# A nanobody against the Rothia tail terminator

An aspartate stands between two leucines on a helical face of the tail terminator from Rothia, placing a negative charge in an otherwise greasy patch. This face is the site for a 118-residue nanobody (VHH). All structures and binding outcomes here come from computation, not measurement.

Target sequence: MVSAFDDPVVAAVRYLRPYVRRVEGGEPDGKDYDPDELIVIVQDGGGAGEYAYQLSDTRLTFEVRSGDRGLAADTATLVDALIRDWPYRSGGVYYRGALSRPTFSPEADRRIPAYVWTVNLSFRGHSLSV

Starting nanobody: QVQLVEYGGGSVQAGGYLRLSCVASGSVSGIFLMGWYRQAPGKERELVASIFVGGRTDYADSVKGRFTISRDNAKNTVYLQMNSLKPEDTAVYYCAAVHVEPPSELYWGQGTQVTVSS

Here is the predicted structure of the unmutated complex.
């Protein structure tokens, strides 16, 4: 049996997008980017890849930035709660815990408030028929 | 268990105004966030405005300066004042409420139709 796994960053962005004004699967770039505007960034944090035949162990790193520190903090709290709720809303994802709660980690050279944390997840693969 | 009921939807001409209200009942202590979402036919549901328990608000860019979210804690009610309405504001508007302590729970109202005609 062969299992295939979806991109967990894409899955997380899709899951969050109805609830969060702006969420991206990596550092935004481009000419129309406002660095003070609230953004949620999701990135692959690694992981072992496999626990069982049909599960992938994955870490996702979240960063919430805003020129308004209170908005960044409140949004980070919301995103953390939504990710914990994700297994109850979608099959095939399991919440395994977090290394820390959202932690203040501002950009040093931009001085933009940010909260960063990493969550451990497992994702169920789908079988490839042969 | 939290129940959310929306009021105030309807039809208006472009440039007009509406005020939506959302009354929360049941286990309302511990609500961290209330907000308004909208969904036009064939489109994804999108955040319009939200208000956190501490009073901090956030708005979609498309509604900034035109819509205002506010809260009456004594009545467990959240309002959306919608001014300078445009045809693109036509959608079903949903109230939502979030508890953030485990287990996290997200509650939705049934929705109220807003139609803006030219």
């Amino acid at each position: 049996m062969v299992s295939a796994f979806d991109d967990p960053v894409v899955a997380a962005v899709r899951y969050l997008r109805p609830y969060v004004r702006r969420v991206e699967g990596g550092e935004p770039d481009g000419k129309d980017y406002d660095p003070d505007e609230l953004i949620v960034i999701v990135q692959d944090g690694g992981g072992a890849g496999e626990y069982a035949y049909q599960l992938s162990d994955t870490r996702l790193t979240f960063e919430v930035r805003s020129g308004d520190r209170g908005l960044a903090a409140d949004t980070a709290t919301l995103v953390d709660a939504l990710i914990r709720d994700w297994p109850y809303r979608s099959g095939g994802v399991y919440y395994r815990g977090a290394l820390s709660r959202p932690t203040f980690s501002p950009e040093a050279d931009r001085r933009i408030p940010a909260y960063v944390w990493t969550v451990n997840l497992s994702f169920r693969g789908h079988s490839l028929s042969v | 268990q939290v129940q959310l009921v929306e009021y105030g939807g309807g039809s208006v001409q472009a440039g007009g105004y509406l005020r939506l209200s959302c009354v929360a009942s049941g286990s309302v202590s511990g609500i961290f966030l209330m907000g308004w979402y909208r969904q036009a036919p064939g489109k994804e549901r999108e955040l319009v405005a939200s208000i956190f328990v501490g009073g901090r608000t956030d708005y979609a860019d498309s509604v900034k300066g035109r819509f205002t979210i506010s809260r009456d804690n004594a009545k467990n009610t959240v309002y959306l004042q919608m001014n300078s309405l445009k045809p693109e504001d036509t959608a079903v508007y949903y109230c939502a409420a979030v508890h953030v302590e485990p287990p996290s729970e997200l509650y939705w109202g049934q929705g109220t139709q807003v139609t803006v005609s030219s």

Numbering is sequential along each chain, not by an antibody scheme. At the start, the binder's CDR1 and CDR2 loops cover that aspartate, the target's Asp74, and its neighbours Leu71 and Leu78. CDR3 reaches toward target Ala81 and Arg89, while the framework meets target Pro18, Tyr19 and Arg21. Each step mutates the current lead, the best design so far, and is compared with it.

## The CDR3 and CDR2 contacts

Q: Step 1 makes S104V in CDR3. What happens?

A: Computed binding goes up, and this variant becomes the current lead. Binder Ser104 touches the target's Ala81 and hydrogen-bonds to its backbone. Valine gives up the bond but keeps the packing, suggesting that a nonpolar side chain suits this spot.

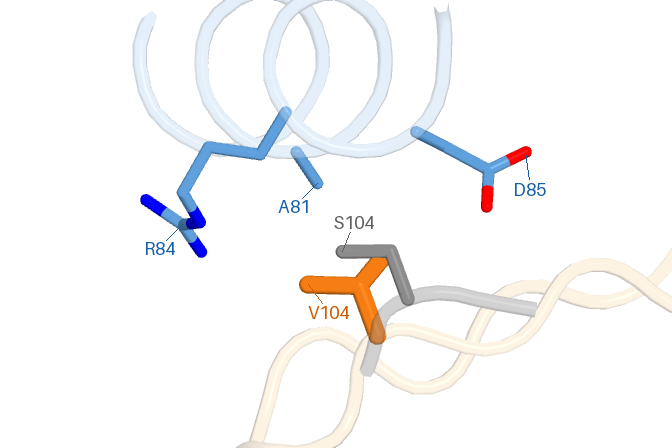
S104V beside target Ala81, Arg84 and Asp85, with the old side chain gray, the new one orange and target residues blue. Only one of the repeated predictions is pictured each time, with dashes for its possible hydrogen bonds; the text follows the consensus of the predictions, so the two can differ.

Q: How does F52L/D58E, in CDR2, fare in step 2?

A: It is predicted to bind more weakly and is dropped. In the lead, binder Phe52 lies against target Leu71, Asp74 and Thr75, and binder Asp58 forms a salt bridge with target Arg21. The variant has no reliable placement, and the two mutations' effects cannot be separated.

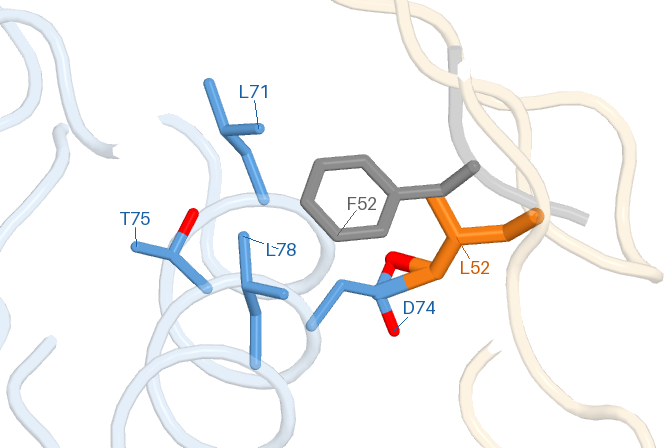
F52L with target Leu71, Asp74, Thr75 and Leu78.

Q: What does R56M, in CDR2, do in step 3?

A: It is predicted to be neutral, so the lead stands. Binder Arg56 touches target Gly70 and pairs with target Asp68, whereas methionine rests on target Gly70 and Leu71. Either the salt bridge contributes little or the new packing makes up for it.

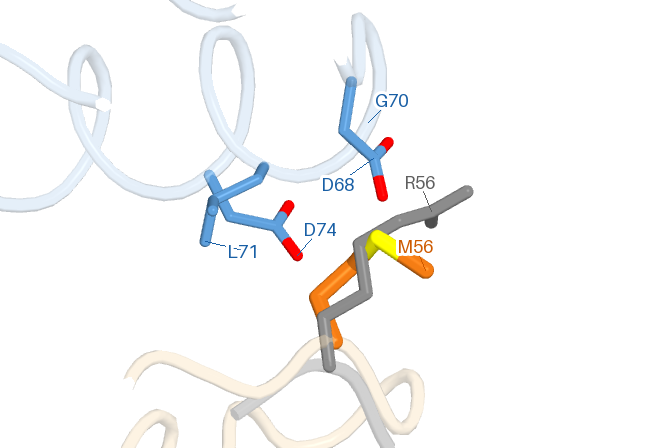
R56M with target Asp68, Gly70, Leu71 and Asp74.

Q: Step 4 tries D58G. Which way does it go?

A: Computed binding goes down, and the lead is unchanged. Glycine has no side chain to pair with target Arg21 and only grazes it, which probably explains the loss. Elsewhere, binder Tyr37 trades packing on target Tyr19 for a hydrogen bond to the backbone of target Pro18.

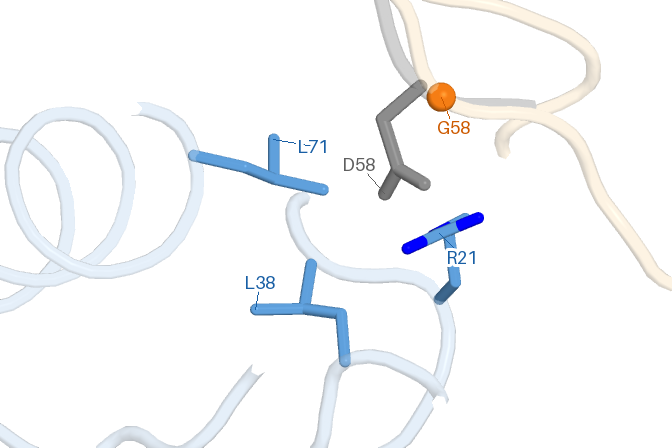
D58G with target Arg21, Leu38 and Leu71.

Q: What comes of F52L alone in step 5?

A: A large predicted loss, so it is discarded. The model cannot place the variant with confidence. Leucine is hydrophobic too, but it probably cannot replace the broad, flat ring spread over target Leu71, Asp74 and Thr75.

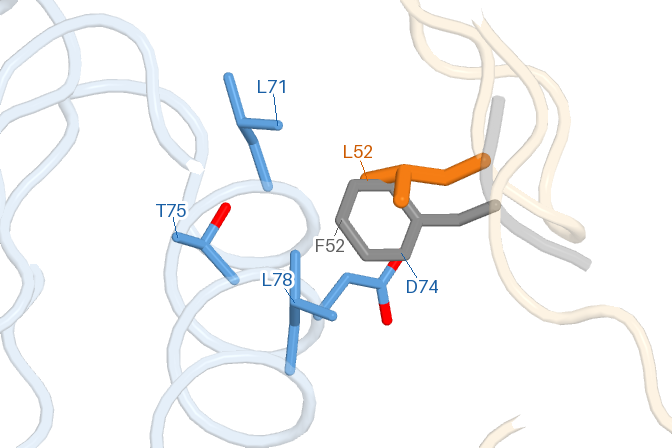
F52L alone, near target Leu71, Asp74, Thr75 and Leu78.

Q: Step 6 combines F52L/L106I, in CDR2 and CDR3. What is the result?

A: The pair is computed to be strongly unfavorable and is set aside. Binder Leu106 touches target Arg89 in the lead, but the variant yields no trustworthy complex. F52L does comparable damage alone, so isoleucine's effect is unknown.

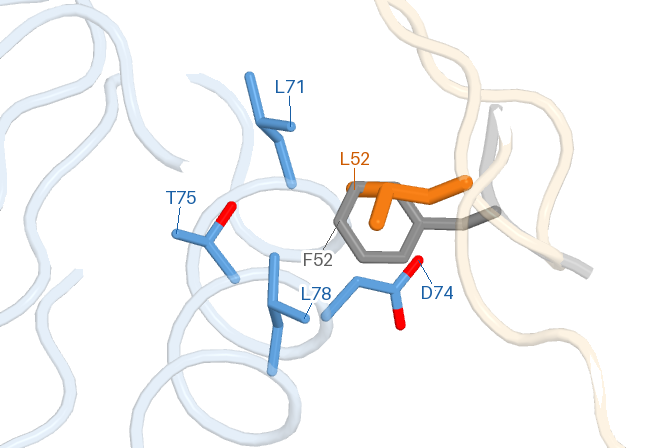
The F52L part of F52L/L106I, with target Leu71, Asp74, Thr75 and Leu78.

## CDR1 and the other loops

Q: What follows from F32Y/V104D, in CDR1 and CDR3, in step 7?

A: Computed binding falls sharply, and the lead stays. Binder Phe32 rests on target Asp74 and Thr77, and binder Val104 on target Ala81; the variant has no dependable pose. The new aspartate might be repelled by target Asp85, but this step alone cannot apportion the loss.

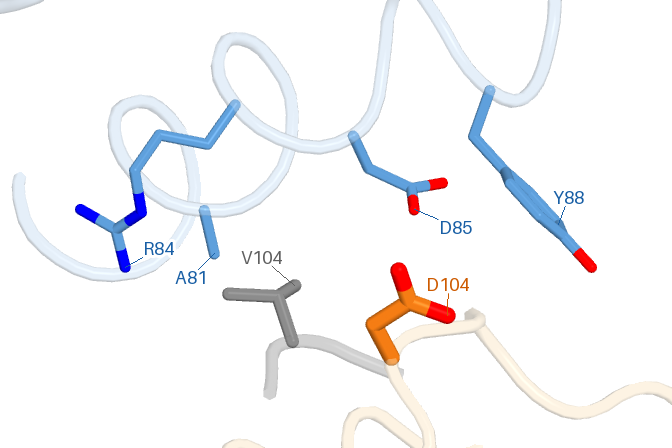
V104D laid onto the earlier design's pose, with target Ala81, Arg84, Asp85 and Tyr88.

Q: How does D58N, in CDR2, compare in step 8?

A: It is predicted to be deleterious and is not kept. Asparagine resembles aspartate in size but lacks its charge, and it only brushes target Arg21 and Leu38. Together with the glycine result, this suggests that the salt bridge matters.

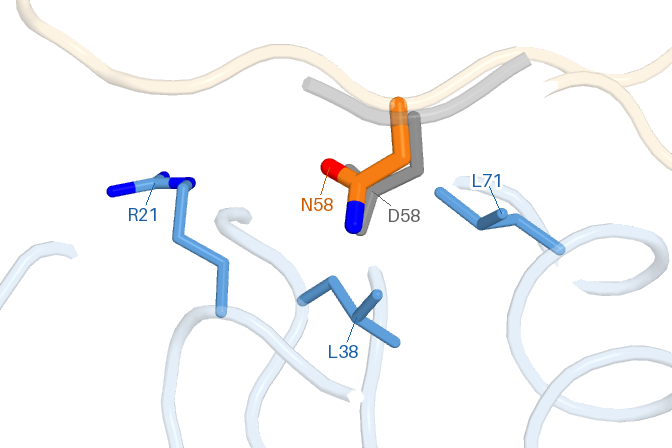
D58N with target Arg21, Leu38 and Leu71.

Q: Step 9 makes F52L/L106G. How does it do?

A: It is predicted to bind much more weakly and is dropped. Glycine removes the side chain that meets target Arg89, and no convincing arrangement emerges. Again, F52L could account for the whole loss.

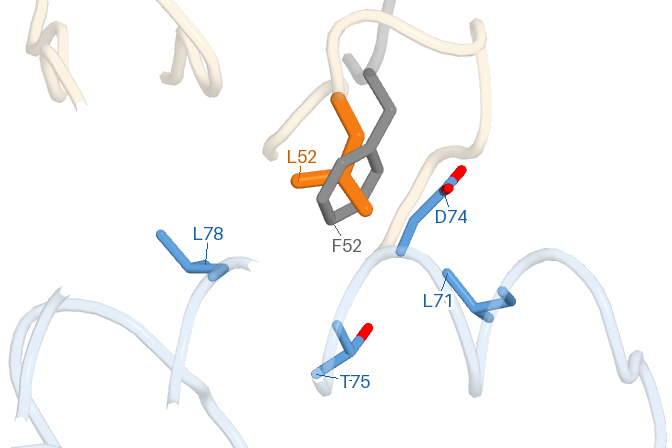
The F52L part of F52L/L106G, with target Leu71, Asp74, Thr75 and Leu78.

Q: What does F32Y do by itself in step 10?

A: Computed binding is about the same, so the lead keeps phenylalanine. Tyrosine preserves the packing on target Asp74 and Thr77 and adds hydrogen bonds to Asp74, including its backbone. These may merely replace bonds to water. This result points to V104D as the likely cause of the loss in step 7.

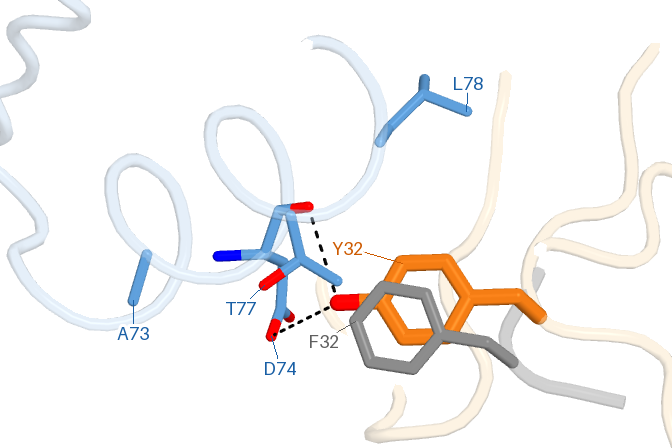
F32Y with target Ala73, Asp74, Thr77 and Leu78.

## Around binder position 56

Q: Step 11 introduces R56W. What is the effect?

A: It is predicted to be highly deleterious and is discarded. Arginine's contacts with target Asp68 and Gly70 give way to an uncertain pose. Methionine also loses the salt bridge yet is tolerated, so tryptophan's rigid bulk is the likelier problem.

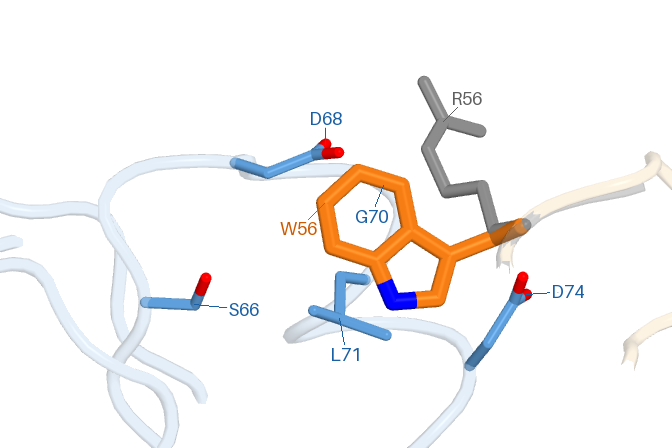
R56W laid onto the earlier design's pose, with target Ser66, Asp68, Gly70, Leu71 and Asp74.

Q: What about F52Y/R56D in step 12?

A: The pair is predicted to be neutral and is not adopted. Binder Tyr52 retains packing only on target Asp74. Binder Asp56 touches target Gly70 and Asp74, close to the like charges of Asp68 and Asp74, while binder Asp58 gains contact with target Leu71. The contacts do not clearly explain why this is tolerated.

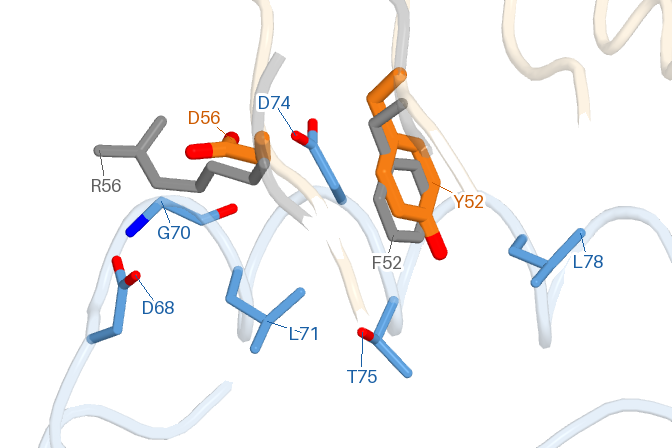
F52Y/R56D with target Asp68, Gly70, Leu71, Asp74, Thr75 and Leu78.

Q: Step 13 makes R56S/T57K in CDR2. Where does it land?

A: It brings a predicted gain and becomes the current lead. Binder Ser56 gives up the salt bridge to target Asp68 but hydrogen-bonds to target Asp74 and the backbone of Gly70 and Leu71. Binder Lys57, like the threonine before it, only skims Leu71. Elsewhere, binder Phe32 replaces Leu33 on target Leu78, and binder Leu106 leaves target Arg89. Serine's close fit is a plausible cause, but neither mutation is tested alone.

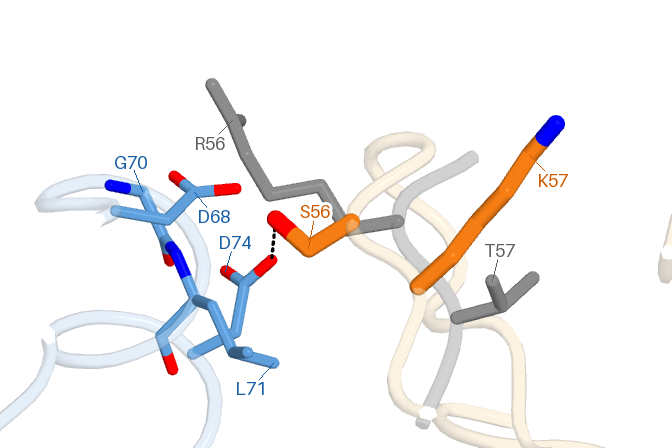
R56S/T57K with target Asp68, Gly70, Leu71 and Asp74.

Q: How does F32N/S56Y fare in step 14?

A: Computed binding drops steeply, and the lead holds. Asparagine removes the ring covering target Asp74, Thr77 and Leu78, while tyrosine puts bulk where serine makes its hydrogen bonds. The variant cannot be docked reliably, and either mutation could be responsible.

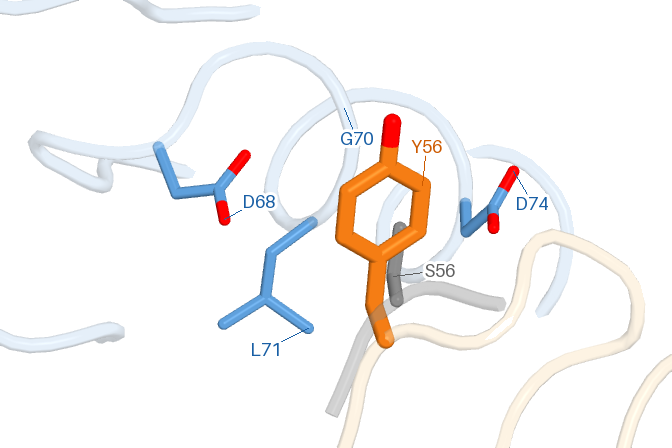
S56Y with target Asp68, Gly70, Leu71 and Asp74.

## The CDR3 loop and position 52

Q: What does V100R, in CDR3, do in step 15?

A: It is computed to be favorable and takes over as the current lead. Binder Val100 touches target Thr77 and Ala81 in the starting design, but by now neither it nor the arginine holds a consistent contact. Binder Val98 gains packing on target Tyr19, and binder Leu106 on target Pro18, so the effect may be indirect.

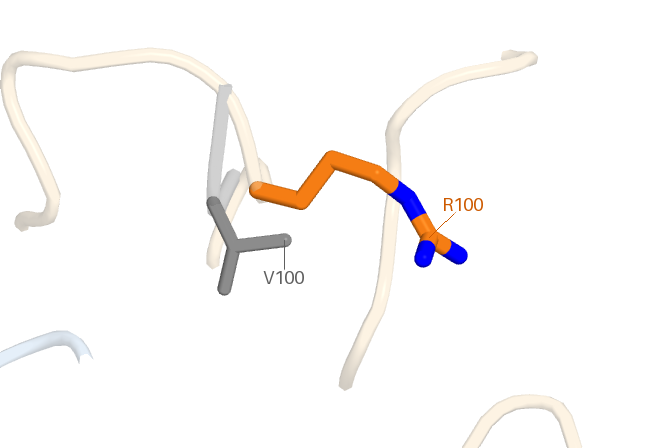
V100R, with no target residue close enough to be drawn.

Q: Step 16 tries F52R in CDR2. What happens?

A: The predicted loss is large, and the lead is retained. Binder Phe52 now covers target Leu71, Asp74, Thr75 and Leu78, whereas the arginine variant finds no credible placement. Despite the nearby aspartate, a flexible, charged chain seems a poor substitute for the ring.

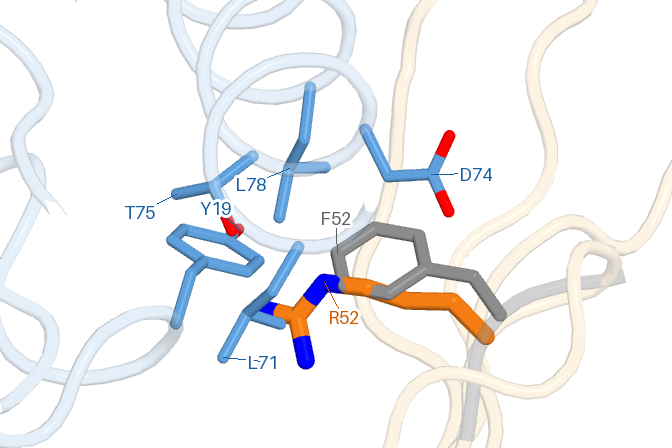
F52R with target Tyr19, Leu71, Asp74, Thr75 and Leu78.

Q: What is the outcome of P102N, in CDR3, in step 17?

A: It is predicted to bind more weakly and is not kept. Binder Pro102 only grazes target Asp85, and asparagine makes no lasting contact. Binder Pro103 gains packing on target Ala81 and Asp85, but binder Val104 loses its contact with target Leu82 and moves its backbone hydrogen bond from target Asp85 to Tyr19. Proline may help by holding the loop's shape.

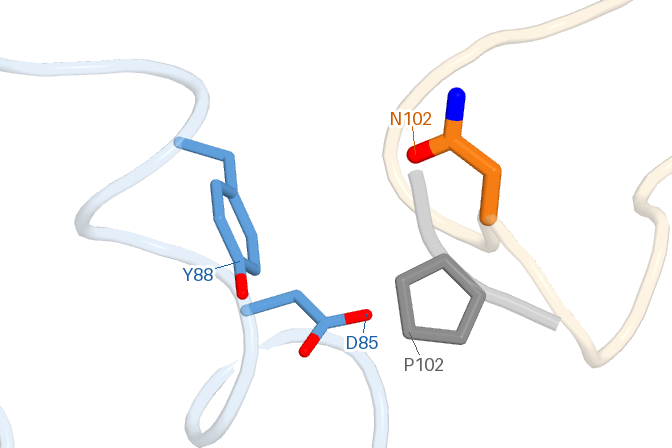
P102N with target Asp85 and Tyr88.

## The whole interface

The best design carries R56S/T57K/V100R/S104V. It is predicted to bind far more tightly than the start, with a confidently modelled interface.

Final nanobody: QVQLVEYGGGSVQAGGYLRLSCVASGSVSGIFLMGWYRQAPGKERELVASIFVGGSKDYADSVKGRFTISRDNAKNTVYLQMNSLKPEDTAVYYCAAVHREPPVELYWGQGTQVTVSS

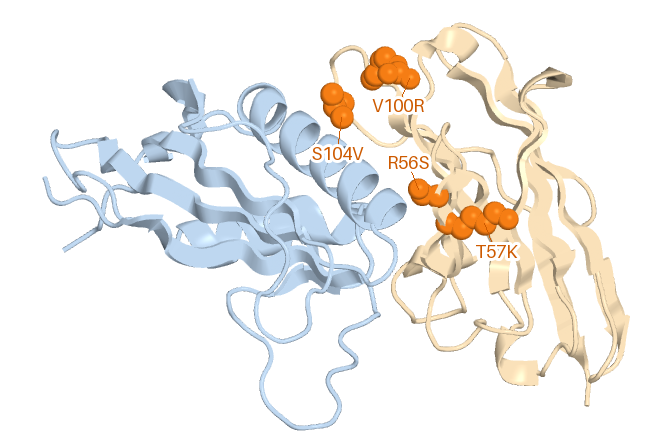
The final complex, with the target pale blue, the binder pale orange and side chains that differ from the start as orange spheres.

## What this target wants

The predictions favor aromatic rings on the helical face around target Asp74 and Leu78: phenylalanine at binder position 52, and phenylalanine or tyrosine at 32. Tyrosine at 52 is tolerated alongside R56D. Near target Gly70 and Leu71, they favor a small hydrogen-bonding serine at 56, tested only with Lys57. Position 58 is best left as aspartate, paired with target Arg21.

In CDR3, they favor valine at 104 against target Ala81 and Leu82, proline at 102, and arginine at 100, though it has no steady partner. Binder Val98 and Leu106 cover the target's Pro18 and Tyr19 patch, but neither is tested alone.

The predictions argue against leucine or arginine at 52, loss of the charge at 58, bulky aromatics at 56, asparagine at 102 and, probably, aspartate at 104.